Mutating a minibinder against a Rieske domain-containing protein

The target was a Rieske domain-containing protein from Bacteroidales: MPRLSYAIASAIICSLSLCSCHDTVDSERIPYAPVHVDLSGQGTWDTYGVHAFGQGRKFIRTGNSADQEPKNFHYNDLSATGFGGLLLVGDLENMPLLYDLACPVERKQSVRVSYNPDTQLATCPQCGSQYNVCEHFGSPVSGQAFQHKWGLKRYTPRPSSLGGYILAN

The starting minibinder was: SLEERLRRLRRMVIRHSRRAIELLRKDKYFSKEEIQMLIDVLNIAMEVVEKMRDEYQIRRLVRVLRKVVKILEAQ

Backbone model:
């Protein structure tokens, strides 16, 4: 059996030398759609934001308030939730990460990945592909997405001077 | 911004690497040669991370370093 010291060294060295593996991940398969969800202000962020590693929130604006996510969130005329909706998760530094919910394999507004906070994986219900959203920026880890190197579309939350974030592209 | 996220990630690599080195200098489990090898690898990681531009790669390195620190703290 390899000694523990060699295992530790190998893990670190492998992390330094694997940069080319993800150069082929295409995270832009989902068409452009506007993103604007205002979570600025401490109260709003406390209610609708992410505050721990692996916590996840969904934002899906539809034409029918009974079908939207979150149910109690007040979308205004400027609000937009991207192509399939938005997935907001907390990273290792408790910072927000933001993705489009649309599966890059299926490329349909109605086919949205499901997030599991226990595994930090997002899973497409149609093709079964899985994506690591908290530690690997939506990179595929299994399924058809992995075979083709297709990742979730990413957005960058913008900090607000009022506290919280504005989710926009 | 991407640049802000990269700076935060690099800082995390440096912080965890320095913590690991601190633990290794007090360590009773590994030989002197093993400790020096691990410190050398951690110094290389801190040097290389300043040139890394890929969030995925840096975050994976942070994850590995966090696990290393937990192993060393358990000893």
């Amino acid at each position: 059996m390899p000694r523990l010291s060699y295992a530790i060294a190998s893990a670190i060295i492998c992390s330094l030398s694997l940069c080319s593996c993800h150069d082929t991940v295409d995270s832009e398969r989902i068409p452009y759609a506007p993103v604007h969800v205002d979570l600025s202000g401490q109260g709003t962020w406390d209610t609708y934001g992410v505050h721990a590693f692996g916590q996840g929130r969904k934002f899906i604006r539809t034409g029918n308030s009974a079908d939207q996510e979150p149910k109690n969130f007040h979308y205004n005329d400027l609000s937009a939730t991207g192509f399939g909706g938005l997935l907001l998760v907390g990273d290792l530094e408790n910072m927000p990460l933001l993705y489009d919910l649309a599966c890059p394999v299926e490329r349909k507004q109605s086919v949205r990945v499901s997030y599991n906070p226990d595994t930090q994986l997002a899973t497409c219900p149609q093709c079964g592909s899985q994506y690591n959203v908290c530690e690997h920026f939506g990179s595929p880890v299994s399924g058809q997405a992995f075979q083709h190197k297709w990742g979730l579309k990413r957005y960058t939350p913008r900090p607000s001077s009022l506290g919280g974030y504005i989710l926009a592209n | 911004s991407l640049e802000e996220r990269l700076r935060r990630l690099r800082r995390m690599v440096i912080r965890h690497s320095r913590r690991a080195i601190e633990l290794l200098r007090k360590d009773k489990y590994f030989s002197k040669e093993e400790i020096q090898m691990l410190i050398d690898v951690l110094n290389i990681a801190m040097e290389v991370v300043e040139k890394m531009r890929d969030e995925y790669q840096i975050r994976r390195l942070v994850r590995v370093l966090r696990k290393v620190v937990k192993i060393l703290e358990a000893q």

All structures and binding outcomes described here came from prediction, not measurement.

The first design introduced p.Val68Gln into binder helix 3, where valine rested against target Ile8. The predicted verdict was reduced binding. The variant could not be placed reliably on the target, possibly because a polar amide suited this hydrophobic spot poorly. The starting binder remained the template, the best design so far and the basis for the next mutation.

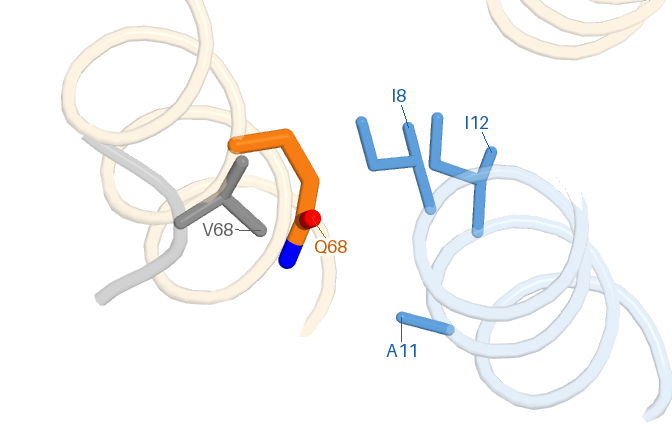
The p.Val68Gln site, with the old side chain in gray, the new one in orange, and target Ile8, Ala11 and Ile12 in blue. The close-ups each come from a single predicted structure, whose polar contacts are dashed; only those that persist from model to model count as bonds in the text.

In binder helix 1, p.Met12His replaced a methionine lying against target Glu93. Predicted binding was roughly preserved in this mutant, and the template was kept. Histidine still met Glu93, which may have sufficed, although binder Arg8 lost target Met95 and binder Glu55 lost target Phe137.

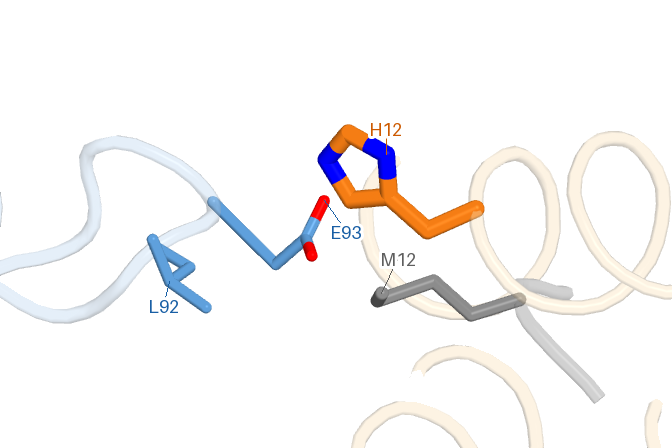
Mutation p.Met12His beside target Leu92 and Glu93.

The mutation p.Val48Ala shortened a helix 2 side chain that touched target Leu16. For the modelled complex, this was an essentially affinity-neutral change, and it was not adopted. Alanine scarcely reached Leu16, while binder Arg63 gained contact with target Leu92. The valine was perhaps dispensable because binder Ala45 and Leu61 also covered that leucine in the template.

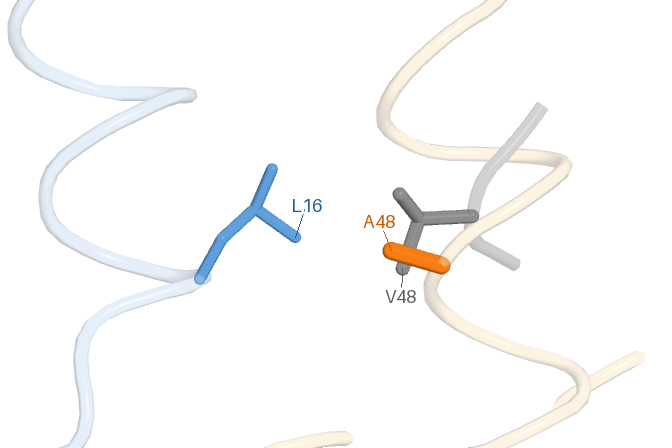
Mutation p.Val48Ala beside target Leu16.

In helix 3, p.Val64Leu enlarged a residue seated against target Ala11 and Ile12. Benchmarked against the template, the variant ranked far lower for predicted binding and was discarded. No dependable bound arrangement emerged. Since both side chains are hydrophobic, the likely problem was shape, with too little room for leucine against the target helix.

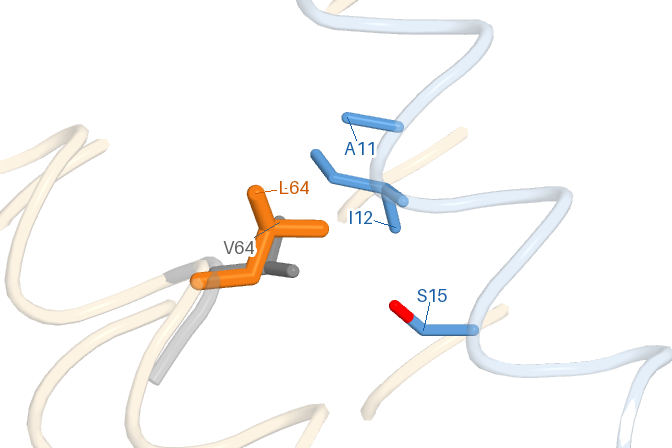
The p.Val64Leu variant laid onto the earlier design's pose, with target Ala11, Ile12 and Ser15.

The mutation p.Tyr29Phe removed the hydroxyl from a binder loop residue that only grazed target Leu4. The computed verdict was essentially unchanged binding, so tyrosine stayed. Phenylalanine made the same marginal contact, suggesting that the hydroxyl mattered little. Elsewhere, binder Arg59 lost its contact with target Glu135.

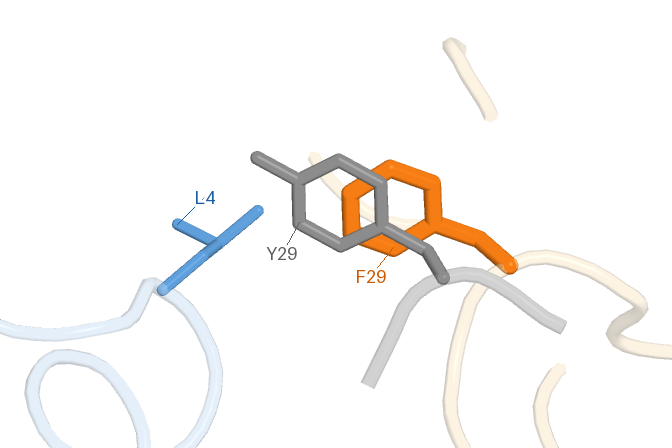
Mutation p.Tyr29Phe beside target Leu4.

In helix 1, p.Arg5Met replaced an arginine that hydrogen-bonded to target Thr156 but lay near the like charge of target Arg154. Predicted binding was greatly enhanced in this mutant, which became the template. The binder shifted, and methionine nestled among target Met95, Thr156, Pro157, Pro159 and Tyr165. Binder Ser1 gained a backbone-to-backbone hydrogen bond with target Pro159, while binder Leu2 and Glu4 met target Thr156 and Pro159, respectively.

In exchange, binder Glu55 lost its salt bridge to target Arg154 and its contact with target Phe137, and binder Tyr56 left target His22. Relief of charge repulsion, together with a flexible nonpolar side chain fitting a largely hydrophobic patch, probably outweighed these losses.

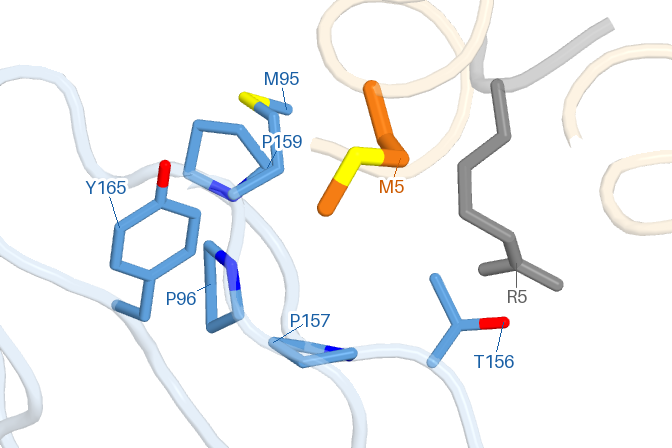
Mutation p.Arg5Met with target Met95, Pro96, Thr156, Pro157, Pro159 and Tyr165.

On the Met5 template, p.Glu4Lys reversed the charge of the neighboring residue, which leaned on target Pro159. In the modelled complex this was a strongly affinity-reducing change, and it was rejected. Lysine found no stable partner and the binder shifted, losing the Ser1 backbone bond, the contact of Leu2 with target Thr156, and that of Met5 with target Met95. Glutamate may have helped hold this end in place, since negative charge generally stabilizes the start of a helix.

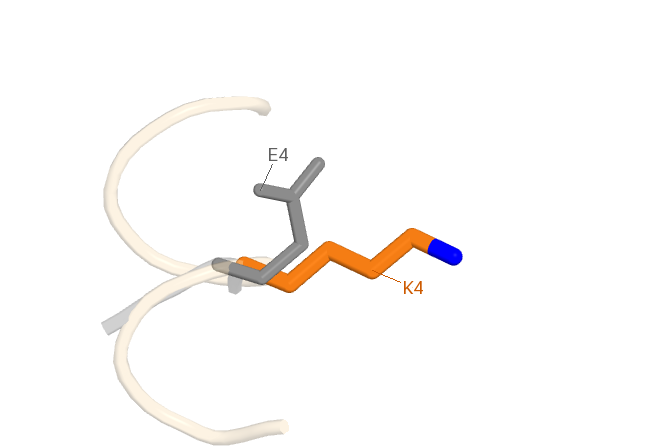
Mutation p.Glu4Lys, with the old binder laid onto the new pose and no target residue near enough to be drawn.

In helix 3, p.Arg63Tyr replaced an arginine that hydrogen-bonded to target His136 in the template. Against that benchmark, the variant ranked higher for predicted binding and became the new template. Tyrosine hydrogen-bonded to target Asp91 and lay against Asp91, Leu92, Glu135 and Phe137. Binder His16 lost contact with target Glu93, and binder Tyr56 lost a bond to the backbone of target Tyr155. The site appeared to favor a broad ring with a polar tip over a flexible charged chain.

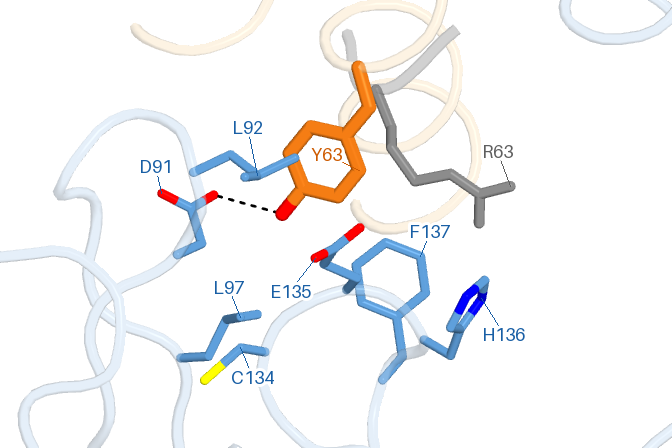
Mutation p.Arg63Tyr among target Asp91, Leu92, Glu135, His136 and Phe137.

With Met5 and Tyr63 in place, p.Arg60His altered a helix 3 residue that only brushed target Ser15 and Phe137. The predicted verdict was about the same binding, and arginine was retained. Histidine settled against Ser15 and hydrogen-bonded to it. Such a bond may have done little more than replace bonds to water.

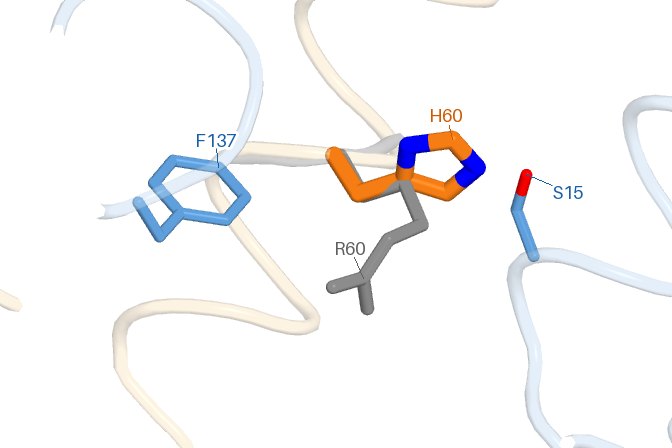
Mutation p.Arg60His with target Ser15 and Phe137.

In helix 2, p.Ile44Met replaced an isoleucine that hardly reached target Leu16. Computed binding was approximately preserved in the mutant, leaving the template as it was. The longer methionine did make contact with Leu16. As with binder position 48, the amount of packing around this already covered leucine seemed to matter little.

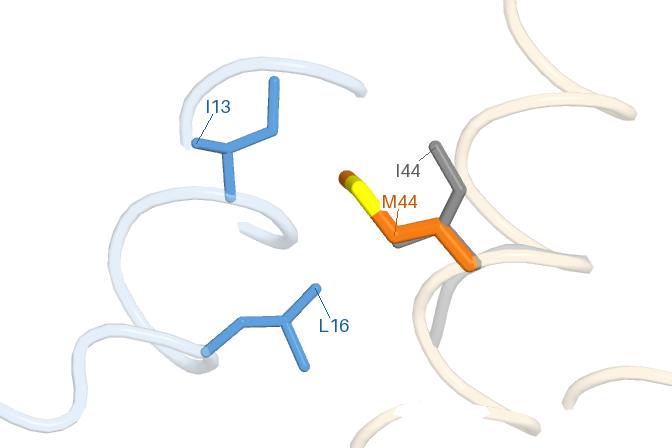
Mutation p.Ile44Met with target Ile13 and Leu16.

Also in helix 2, p.Leu38Phe put a ring where leucine fitted against target Ser5, Ile8 and Ala9. For the complex, this was predicted to be an affinity-reducing change, and it was dropped. Phenylalanine kept Ser5 and Ile8 but lost Ala9. Binder Val41 parted from target Ala9 and Ile13, and binder Tyr63 from target Glu135, although binder Met52 reached target Leu16. The bulkier ring probably disturbed the close fit between the helices.

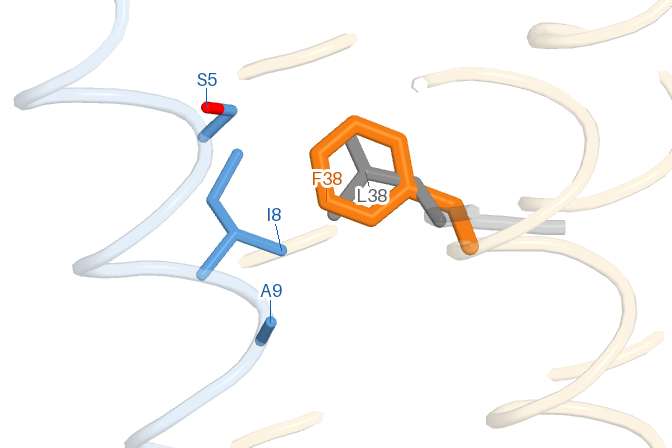
Mutation p.Leu38Phe with target Ser5, Ile8 and Ala9.

At the start of helix 1, p.Leu2Asn substituted a polar residue for a leucine touching target Thr156 and Arg158. Compared with the template, the variant ranked about equally for predicted binding and was not carried forward. Asparagine kept only Thr156. The binder also lost its Ser1 backbone bond and a salt bridge from Arg15 to target Glu93, suggesting that neither was essential.

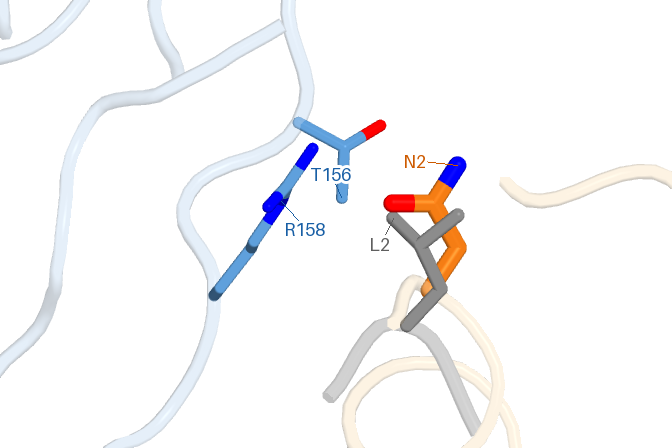
Mutation p.Leu2Asn with target Thr156 and Arg158.

The mutation p.Arg60Phe returned to the helix 3 arginine that skimmed target Ser15 and Phe137. The computed verdict was greatly reduced binding, and the template stood. Phenylalanine contacted target Ser15, His22 and Phe137, and binder Tyr56 regained its bond to the backbone of target Tyr155. Binder Tyr63, however, lost target Asp91 and Leu92, hydrogen bond included, and touched target His136 instead. Unlike the smaller, polar histidine, phenylalanine apparently made its contacts at the expense of a more valuable neighbor.

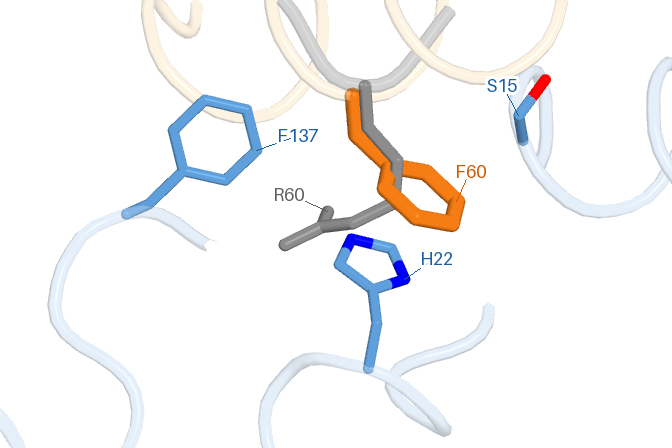
Mutation p.Arg60Phe with target Ser15, His22 and Phe137.

The mutation p.Tyr63Phe removed the hydroxyl from the helix 3 tyrosine that bonded to target Asp91 and touched Leu92, Glu135 and Phe137. Predicted binding was diminished in this mutant, so tyrosine was kept. Phenylalanine touched only target Glu135 and His136, while binder His16 and Tyr56 recovered the interactions lost when Tyr63 was introduced. The hydroxyl thus seemed to anchor the ring at Asp91, something aromatic bulk alone could not do.

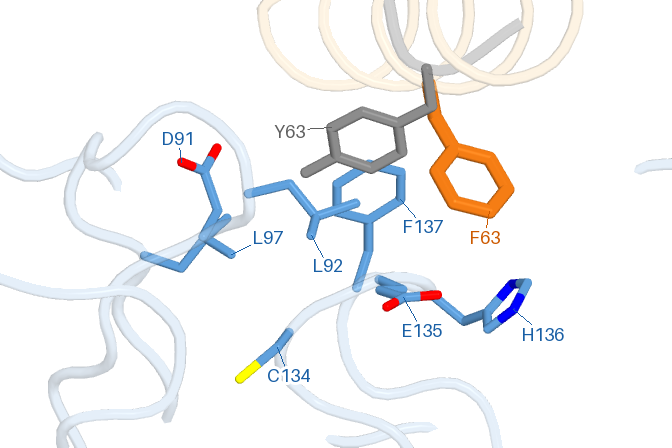
Mutation p.Tyr63Phe among target Asp91, Leu92, Glu135, His136 and Phe137.

In helix 1, p.Met12Asp replaced a methionine that now contacted both Glu93 and Met95 of the target. For the modelled complex, this was a strongly affinity-reducing change, and it was rejected. Aspartate placed a negative charge close to Glu93. Binder Ser1, Leu2 and Glu4 lost interactions with the target's Thr156 to Pro159 stretch, although binder Tyr56 gained target His136. Since histidine had been tolerated here in the starting binder, repulsion was a likelier cause than the loss of methionine alone.

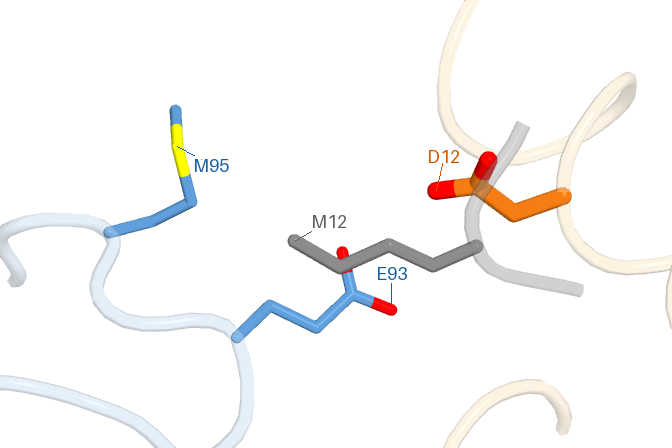
Mutation p.Met12Asp with target Glu93 and Met95.

The best design overall was p.Arg5Met/p.Arg63Tyr, with a confidently modelled interface and far better predicted binding than the starting binder. Its sequence was: SLEEMLRRLRRMVIRHSRRAIELLRKDKYFSKEEIQMLIDVLNIAMEVVEKMRDEYQIRRLVYVLRKVVKILEAQ

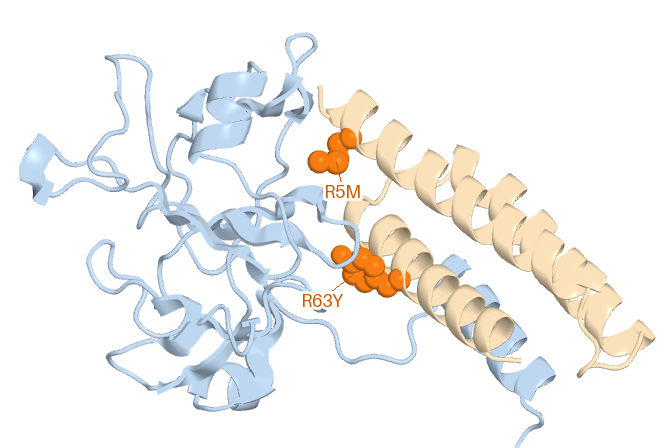
The whole final complex, with the target in pale blue, the binder in pale orange, and the side chains introduced by p.Arg5Met/p.Arg63Tyr as orange spheres.

Taken together, the predictions favored a binder that engaged both the target's amino-terminal helix and the nearby strands and loops. Along that helix they favored closely fitted aliphatic side chains at binder Leu38, Val64 and Val68, while positions 44 and 48 tolerated modest nonpolar changes. On the strands and loops they favored a flexible hydrophobic residue at binder position 5, facing target Met95, Pro159 and Tyr165, with binder Glu4 retained beside it, and a tyrosine at binder position 63 whose hydroxyl reached target Asp91. The binder changes they disfavored were added bulk at 38 or 64, a polar amide at 68, positive charge at 4 or 5, negative charge at 12, and phenylalanine at 60 or 63, where it cost the bond to target Asp91.